Scientist: The target is the DUF2442 domain-containing protein from Rhodoplanes serenus.

Target sequence: MTAGTLHIVAAEPVLHGVLKLTWDDGYEGIVDLRGIMAHGDIFTPLRDPASFKTVHVSPFGHSIYWGEEGDETVDFGCDRLRDLAEQQAALLARAS

Starting minibinder: GALRRTQFRVPGEPDPRLLAPNLAVIRRVLERAEAAAPGLSFELRPSEERGREFVVTLTIPEGTDVDYLVATLKLDARRRLKAQ

Structure prediction before any mutation:
Amino acid sequence: MTAGTLHIVAAEPVLHGVLKLTWDDGYEGIVDLRGIMAHGDIFTPLRDPASFKTVHVSPFGHSIYWGEEGDETVDFGCDRLRDLAEQQAALLARAS
Amino acid sequence: GALRRTQFRVPGEPDPRLLAPNLAVIRRVLERAEAAAPGLSFELRPSEERGREFVVTLTIPEGTDVDYLVATLKLDARRRLKAQ
Repeated sequence: MTAGTLHIVAAEPVLHGVLKLTWDDGYEGIVDLRGIMAHGDIFTPLRDPASFKTVHVSPFGHSIYWGEEGDETVDFGCDRLRDLAEQQAALLARAS
Repeated sequence: GALRRTQFRVPGEPDPRLLAPNLAVIRRVLERAEAAAPGLSFELRPSEERGREFVVTLTIPEGTDVDYLVATLKLDARRRLKAQ
């Protein structure tokens, strides 16, 4: 039986601070992290465009991360990312 | 003030004998955050669906920079788990 959790299967940087993510239910969403990564020392590695492009999907798709597997400096969970993708898509639809 | 809830996961330990010790480490990180931040409270449980993750539900004041807070808590937890 499935665990009921949607996992990330792909992460593609589309511009600095912005990713296209794909979940295992087939949903594709754009997540804009620029507002989040603008504040806080912990997000400093993401503010470098070359470093941002090195994003990885964790082995089971529970998160995306930067840095070394098992010693990640920054990560975002699949649940939070899905919420952001859907929230941001809804905001863009209202603004258009 | 108004409160909001958010949920995040910390990767657990494959060895079930380390489940309780690792849970205690993560709880201590969250207890320190609770003591340091007015209005913060938490629930912590192992995830039975995956058998190895710890699930944290935070209750926090509206206006909290939730992504910064969660990132710092995750990093602190990971460092302490690796240190033991």

Colleague: All the structures and changes in binding we discuss are computed predictions, not measurements.

Scientist: Is it correct that a binder carrying Glu49Tyr, Ala71Gly and Lys74Gln outperforms the starting design?

Colleague: No, it is predicted to do far worse, with no reliable binding arrangement. In the starting binder, loop residue Glu49 only grazes target Thr5. On the second helix, Ala71 rests against target Ile42 and Phe43, and Lys74 forms a salt bridge with target Asp75. Losing a methyl group, helix stability or a charge could each hurt, but this mutant cannot separate them.

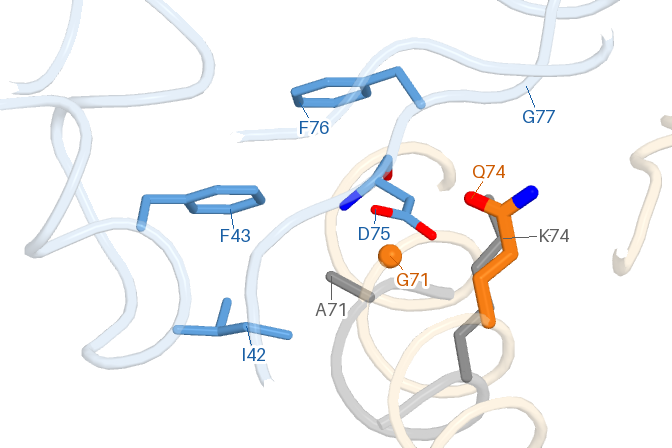
Lys74Gln and Ala71Gly near target Ile42, Phe43 and Asp75, with old side chains gray, new ones orange and target residues blue. These views use one predicted model apiece and draw its polar contacts as dashes; a bond that most other predictions lack is treated as absent in the text.

Scientist: After Arg78His, does the binder attach better than before?

Colleague: No, predicted attachment is much weaker, and the binder has no dependable placement. From the second helix, its Arg78 forms salt bridges with target Glu72 and Asp75. Histidine is shorter and mostly neutral, so it probably lacks both the reach and the charge for this acidic patch.

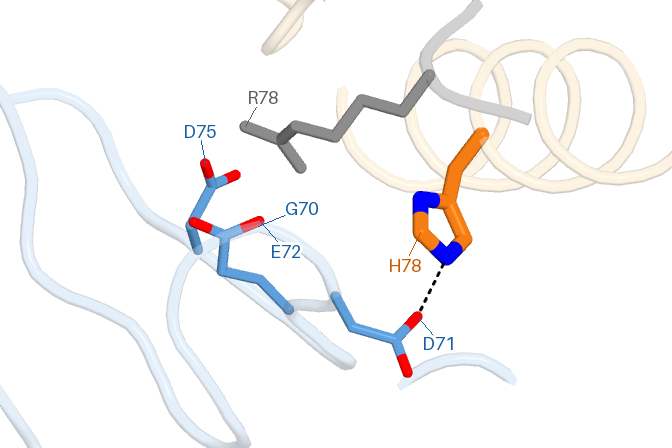
Arg78His with target Asp71, Glu72 and Asp75.

Scientist: Would you expect Leu75Gln to destabilise the complex?

Colleague: No, it is predicted to stabilise it, and this becomes the current lead. Leucine and glutamine both lie against target Ile42 from the second helix. Meanwhile binder Glu53 loses its packing with target His62, and binder Arg78 its salt bridge to target Glu72, so the contacts don't explain the gain.

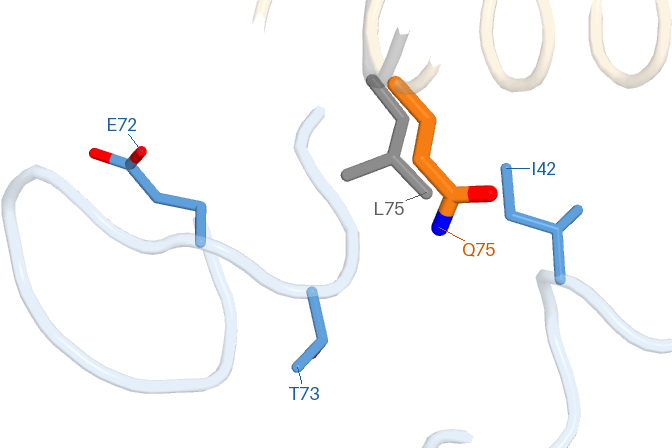
Leu75Gln with target Ile42, Glu72 and Thr73.

Scientist: Does Thr72Ile leave binding unchanged?

Colleague: No, predicted binding goes down. Either side chain at this second-helix position merely brushes target Ile42, so the greasier one buys no extra packing. Elsewhere, binder Arg50 loses a hydrogen bond to target His62, though the link to the mutation is unclear.

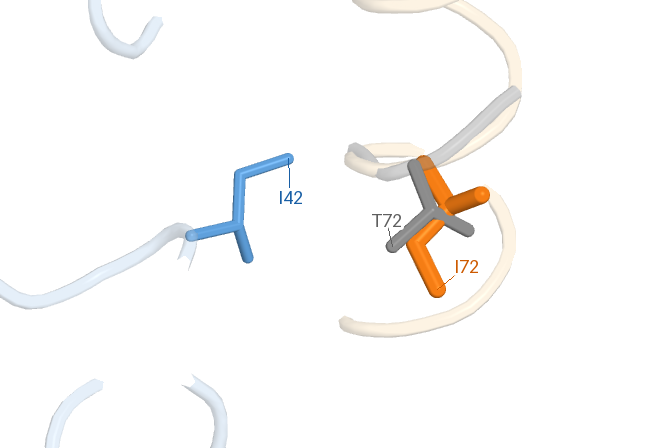
Thr72Ile beside target Ile42.

Scientist: Should the mutant with Asp67Val, Gln75Tyr and Lys82Gln be considered a downgrade from the current lead?

Colleague: Yes, a large predicted downgrade, with no trustworthy model of the complex. Along the lead's second helix, Asp67 touches target Ile36 and pairs with target Arg80, Gln75 meets target Ile42, and Lys82 pairs with target Asp71. The mutant removes charges at both ends and adds bulk between them, and any of this could be responsible.

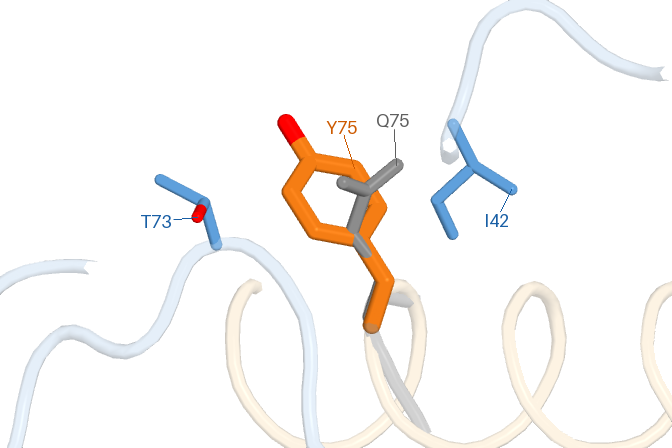
Gln75Tyr near target Ile42 and Thr73, with the mutant laid onto the earlier design's pose.

Scientist: In what direction, if any, would Tyr68Val move binding?

Colleague: Downward, in the prediction. Binder Tyr68, on the second helix, covers target Gly40, Ile42 and Phe43, whereas valine only skims target His39, Gly40 and Phe43. It is probably too short to replace the ring on this largely nonpolar surface.

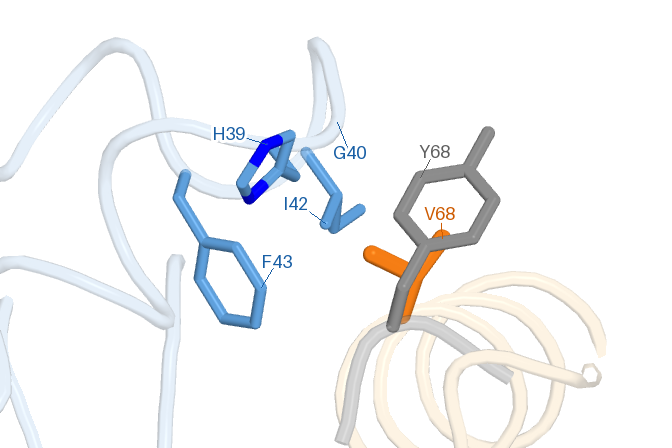
Tyr68Val with target His39, Gly40, Ile42 and Phe43.

Scientist: Is it right to say that Lys74Ala outperforms the current lead?

Colleague: No, it is predicted to underperform badly, and its position on the target becomes uncertain. Alanine cannot make the salt bridge from binder Lys74 to target Asp75. Since alanine suits helices well, the missing lysine side chain is a likelier cause than a disturbed helix.

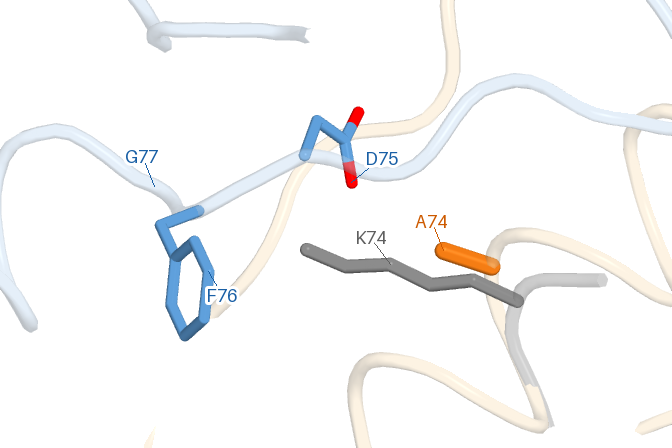
Lys74Ala near target Asp75, Phe76 and Gly77.

Scientist: With Arg4Met, Arg50Ser and Lys82Gln together, does the binder attach better?

Colleague: No, it is predicted to attach less well. Methionine on the first strand removes a positive charge near target Arg80, but finds no lasting partner. The loop serine gives up binder Arg50's contact with target Thr5 and its hydrogen bond to target His62. Binder Gln82 hardly reaches target Asp71, where lysine made a salt bridge. These losses may outweigh any relief from repulsion.

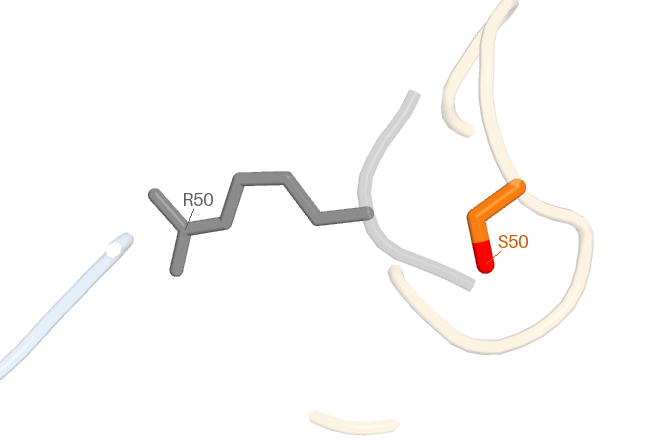
Arg50Ser, with the old binder laid onto the new pose and no target residue close enough to draw.

Scientist: Would you expect Gln7Tyr, Leu19Val and Thr72Ile to destabilise the complex?

Colleague: No, the prediction is a more stable complex, and all three carry forward in the current lead. On the first strand, binder Tyr7 lies against target His62, where glutamine had no persistent contact. Position 19, on the first helix, stays off the interface, and position 72 still just grazes target Ile42. The binder also repositions: its Arg5 pairs with target Asp79, its Arg9 with target Glu72, and its Glu49 meets target Phe60, while its Arg50 lets go of target Thr5 and His62.

Scientist: Does the tyrosine deserve the credit?

Colleague: A ring against histidine is plausible chemistry, but no mutant isolates it. Thr72Ile hurt on its own, so it may be a passenger here or behave differently in this setting.

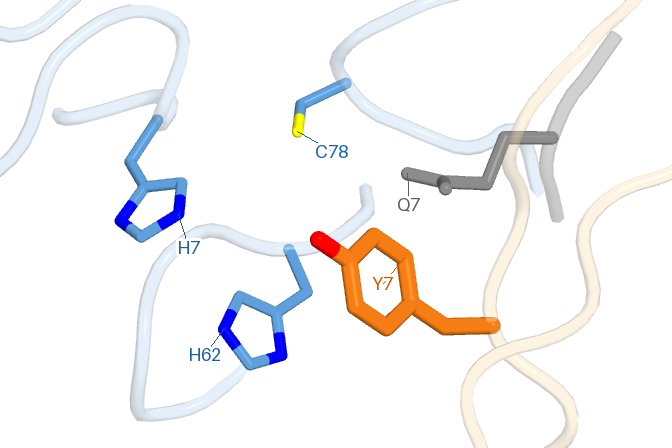
Gln7Tyr near target His7, His62 and Cys78, with the old binder laid onto the new pose.

Scientist: Is binding unchanged by Lys82Arg?

Colleague: No, computed binding falls. Arginine keeps the salt bridge from the second helix to target Asp71, and the binder even adds contacts elsewhere, including its Pro11 with target Gly70. The contacts don't account for the decline.

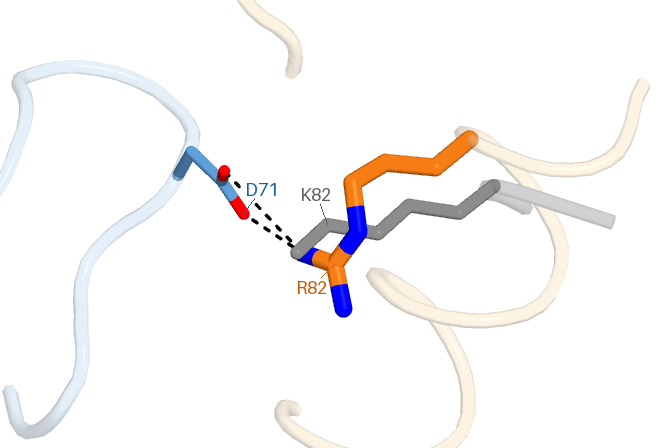
Lys82Arg beside target Asp71.

Scientist: Does Arg4Glu count as a downgrade?

Colleague: No, it is a predicted upgrade and becomes the current lead. Binder Arg4, on the first strand, has no stable contact, while glutamate settles against target Arg80. No salt bridge appears, and the like charge of target Asp83 is close by. Still, a negative side chain probably suits the neighbourhood of that arginine better than a positive one.

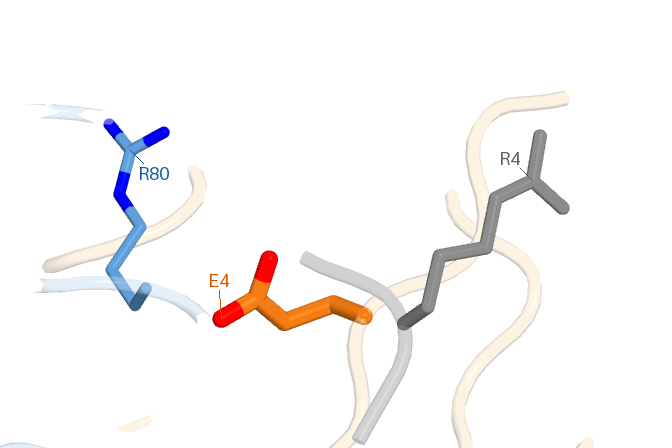
Arg4Glu beside target Arg80.

Scientist: Which way, if at all, would Glu48Lys, Arg52Leu and Asp67Ala move binding?

Colleague: Sharply downward, by prediction. In the binder's loop, position 48 loses a faint touch on target Phe60 and His62, and position 52 loses its salt bridge to target Glu72. Binder Ala67 still meets target Ile36 but cannot pair with target Arg80. The backbone hydrogen bond between binder Gly12 and target Gly70 also goes. Lost charge pairing is a reasonable suspect, though no single mutation can be blamed.

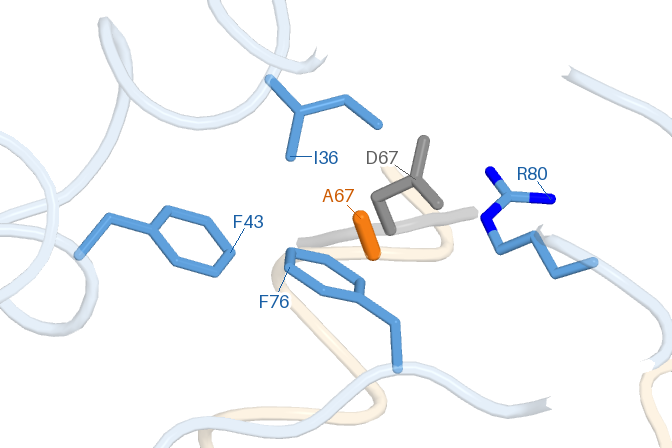
Asp67Ala with target Ile36, Phe43, Phe76 and Arg80.

Scientist: Is it correct that Thr6Ser, Arg9Met and Pro11Glu together outperform the current lead?

Colleague: No, they are predicted to fall far short. On the first strand, binder position 6 loses its light contact with target Gly77, and position 9 trades a salt bridge with target Glu72 for contact with target His62. In the following loop, proline only grazed target Gly70, whereas glutamate hydrogen-bonds to target Ser58, Ser63 and the Phe60 backbone. But the binder moves, and its Glu4, Arg5 and Tyr7 lose their hold on target Arg80, Asp79 and His62, respectively. The new bonds apparently don't compensate.

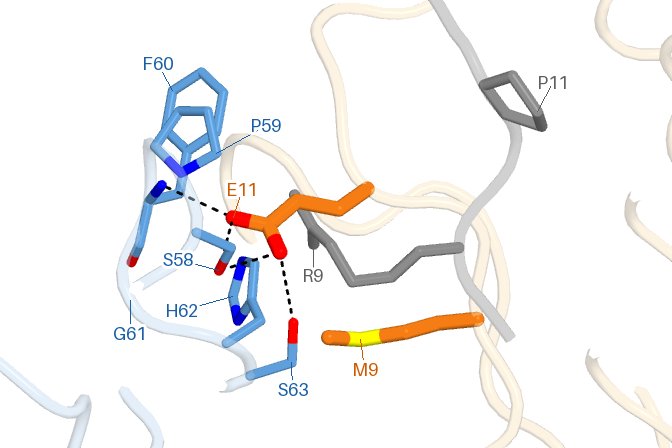
Pro11Glu and Arg9Met near target Ser58, Phe60, His62 and Ser63, with the old binder laid onto the new pose.

Scientist: Does the binder attach better after Ala71Asn?

Colleague: No, modelled attachment is weaker. Asparagine keeps target Ile42, reaches target Val74 and hydrogen-bonds to the backbone of target Asp75, but loses alanine's contact with target Phe43. Binder Gly12, Glu49 and Arg52 also lose contacts. A larger, polar side chain may fit this nonpolar spot poorly enough to disturb distant pairings.

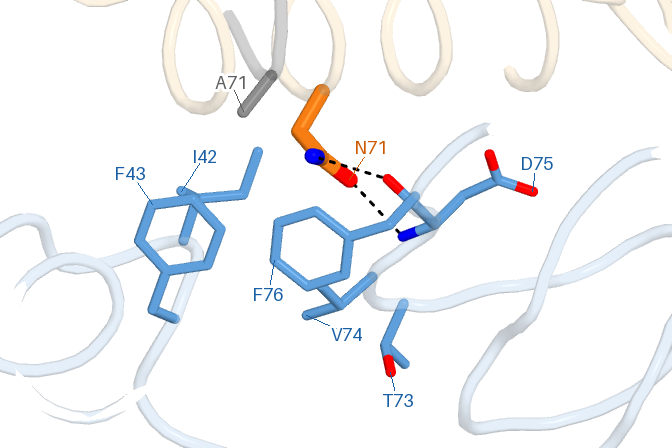
Ala71Asn with target Ile42, Phe43, Val74 and Asp75.

Scientist: Would you expect Asp65Phe to destabilise the complex?

Colleague: Yes, the predicted destabilisation is large. Binder Asp65, in the loop before the second helix, scarcely meets target His39, while phenylalanine presses against target Ile36 and His39. The binder changes position, and its Arg9, Gly12 and Glu49 lose their links to target Glu72, Gly70 and Pro59, respectively. The local gain seems to come at the expense of the overall fit.

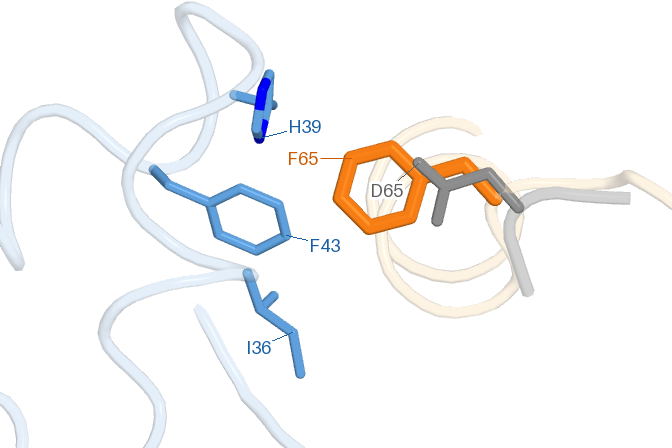
Asp65Phe with target Ile36, His39 and Phe43.

Scientist: Does Lys74Arg leave binding as it is?

Colleague: No, predicted binding drops steeply. Arginine keeps the salt bridge to target Asp75 but not lysine's packing against it. The binder sits differently: its Arg9 pairs with target Asp79 and its Arg50 engages target His7 and His62, while its Glu4, Arg5 and Tyr7 lose contacts. Taken with the alanine result, this suggests the site needs lysine's shape as well as its charge.

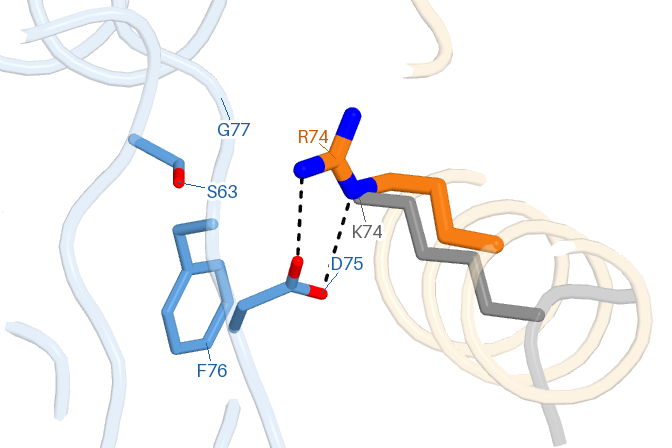
Lys74Arg with target Ser63, Asp75, Phe76 and Gly77.

Scientist: Should Asp67Tyr be considered a downgrade?

Colleague: Yes, a severe one in the prediction. Tyrosine lies against target Ile36, Phe76 and Arg80, but gives up aspartate's salt bridge to that arginine. Binder Glu4 pairs with target Arg80 instead, yet binder Gly12, Glu49 and Arg52 lose contacts. The missing charge, the added bulk or both could be at fault.

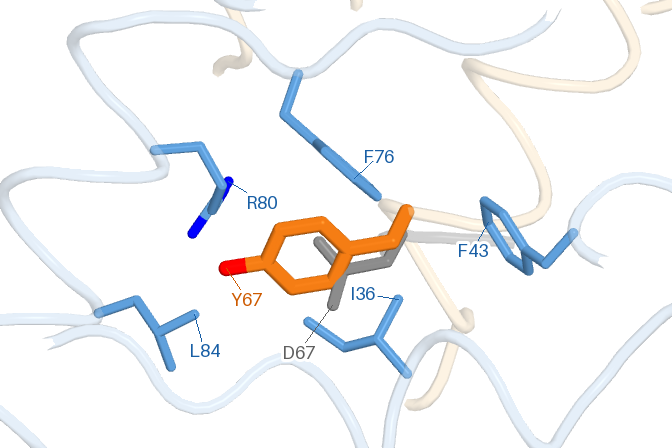
Asp67Tyr with target Ile36, Phe76, Arg80 and Leu84.

Scientist: In what direction, if any, would Glu4Pro move binding?

Colleague: Downward, according to the prediction. Proline touches target Asp79 in place of glutamate's contact with target Arg80, and binder Glu49 loses target Pro59. Proline has no charge to complement the arginine, and its constrained backbone may also suit the strand poorly.

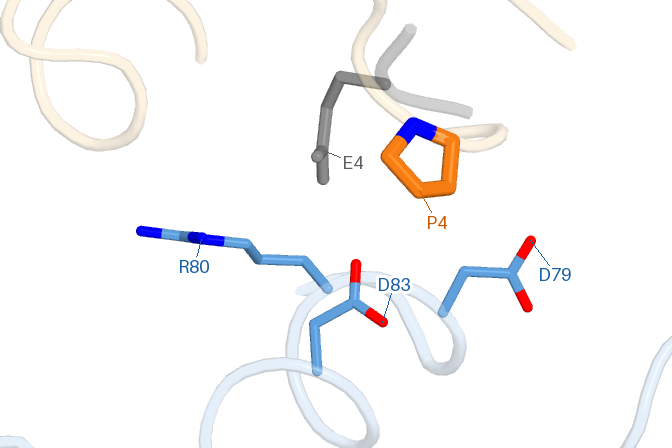
Glu4Pro with target Asp79, Arg80 and Asp83.

Scientist: Is it right that Asp67Phe outperforms the current lead?

Colleague: No, it is predicted to do far worse. The ring nestles among target Ile36, Phe76, Arg80, Leu81 and Leu84, but aspartate's salt bridge is gone. As with tyrosine, binder Glu4 pairs with target Arg80 while binder Gly12, Glu49 and Arg52 lose contacts. Every replacement at position 67, alone or in combination, removes the charge and fares badly, which suggests that nonpolar contact cannot substitute for it.

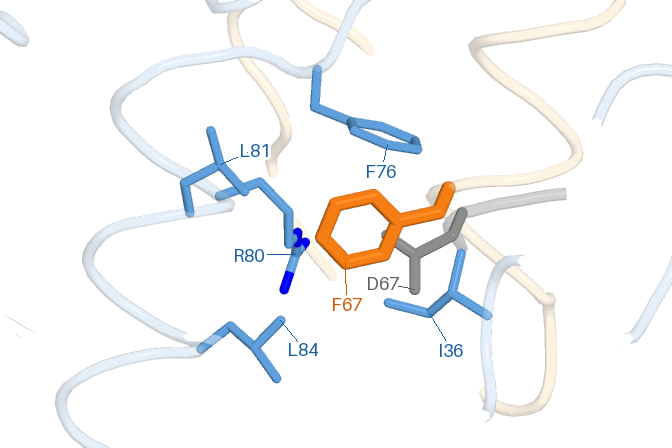
Asp67Phe with target Ile36, Phe76, Arg80, Leu81 and Leu84.

Scientist: Which design is best overall?

Colleague: The one carrying Arg4Glu, Gln7Tyr, Leu19Val, Thr72Ile and Leu75Gln. It is predicted to bind far better than the start, with a confidently modelled interface.

Final sequence: GALERTYFRVPGEPDPRLVAPNLAVIRRVLERAEAAAPGLSFELRPSEERGREFVVTLTIPEGTDVDYLVAILKQDARRRLKAQ

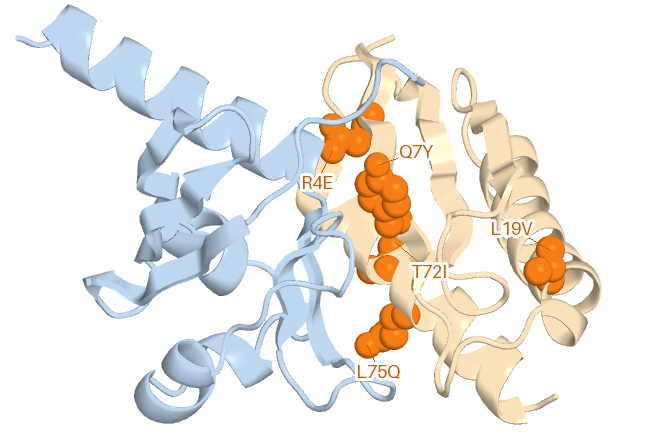
The whole final complex, with the target pale blue, the binder pale orange and side chains that differ from the start as orange spheres.

Scientist: So what does this target want from a binder?

Colleague: The predictions favor a second helix that combines matched charges with a close nonpolar fit. That means binder Asp67 facing target Arg80, binder Lys74 and Arg78 facing target Asp75, and binder Lys82 facing target Asp71. Around target Ile42, they favor a ring at binder position 68, a small alanine at 71 and glutamine over leucine at 75.

On the first strand, they favor glutamate at binder position 4, near target Arg80. The best design also has its Tyr7 against target His62, its Arg5 paired with target Asp79, and its Arg9 and Arg52 paired with target Glu72, though none of these is tested alone.

The predictions argue against removing the helix's charges, swapping its lysines at 74 or 82 for arginine, or putting aromatic rings at binder positions 65 or 67. Extra contacts at one site repeatedly come with losses elsewhere, so judge each mutation by the whole interface.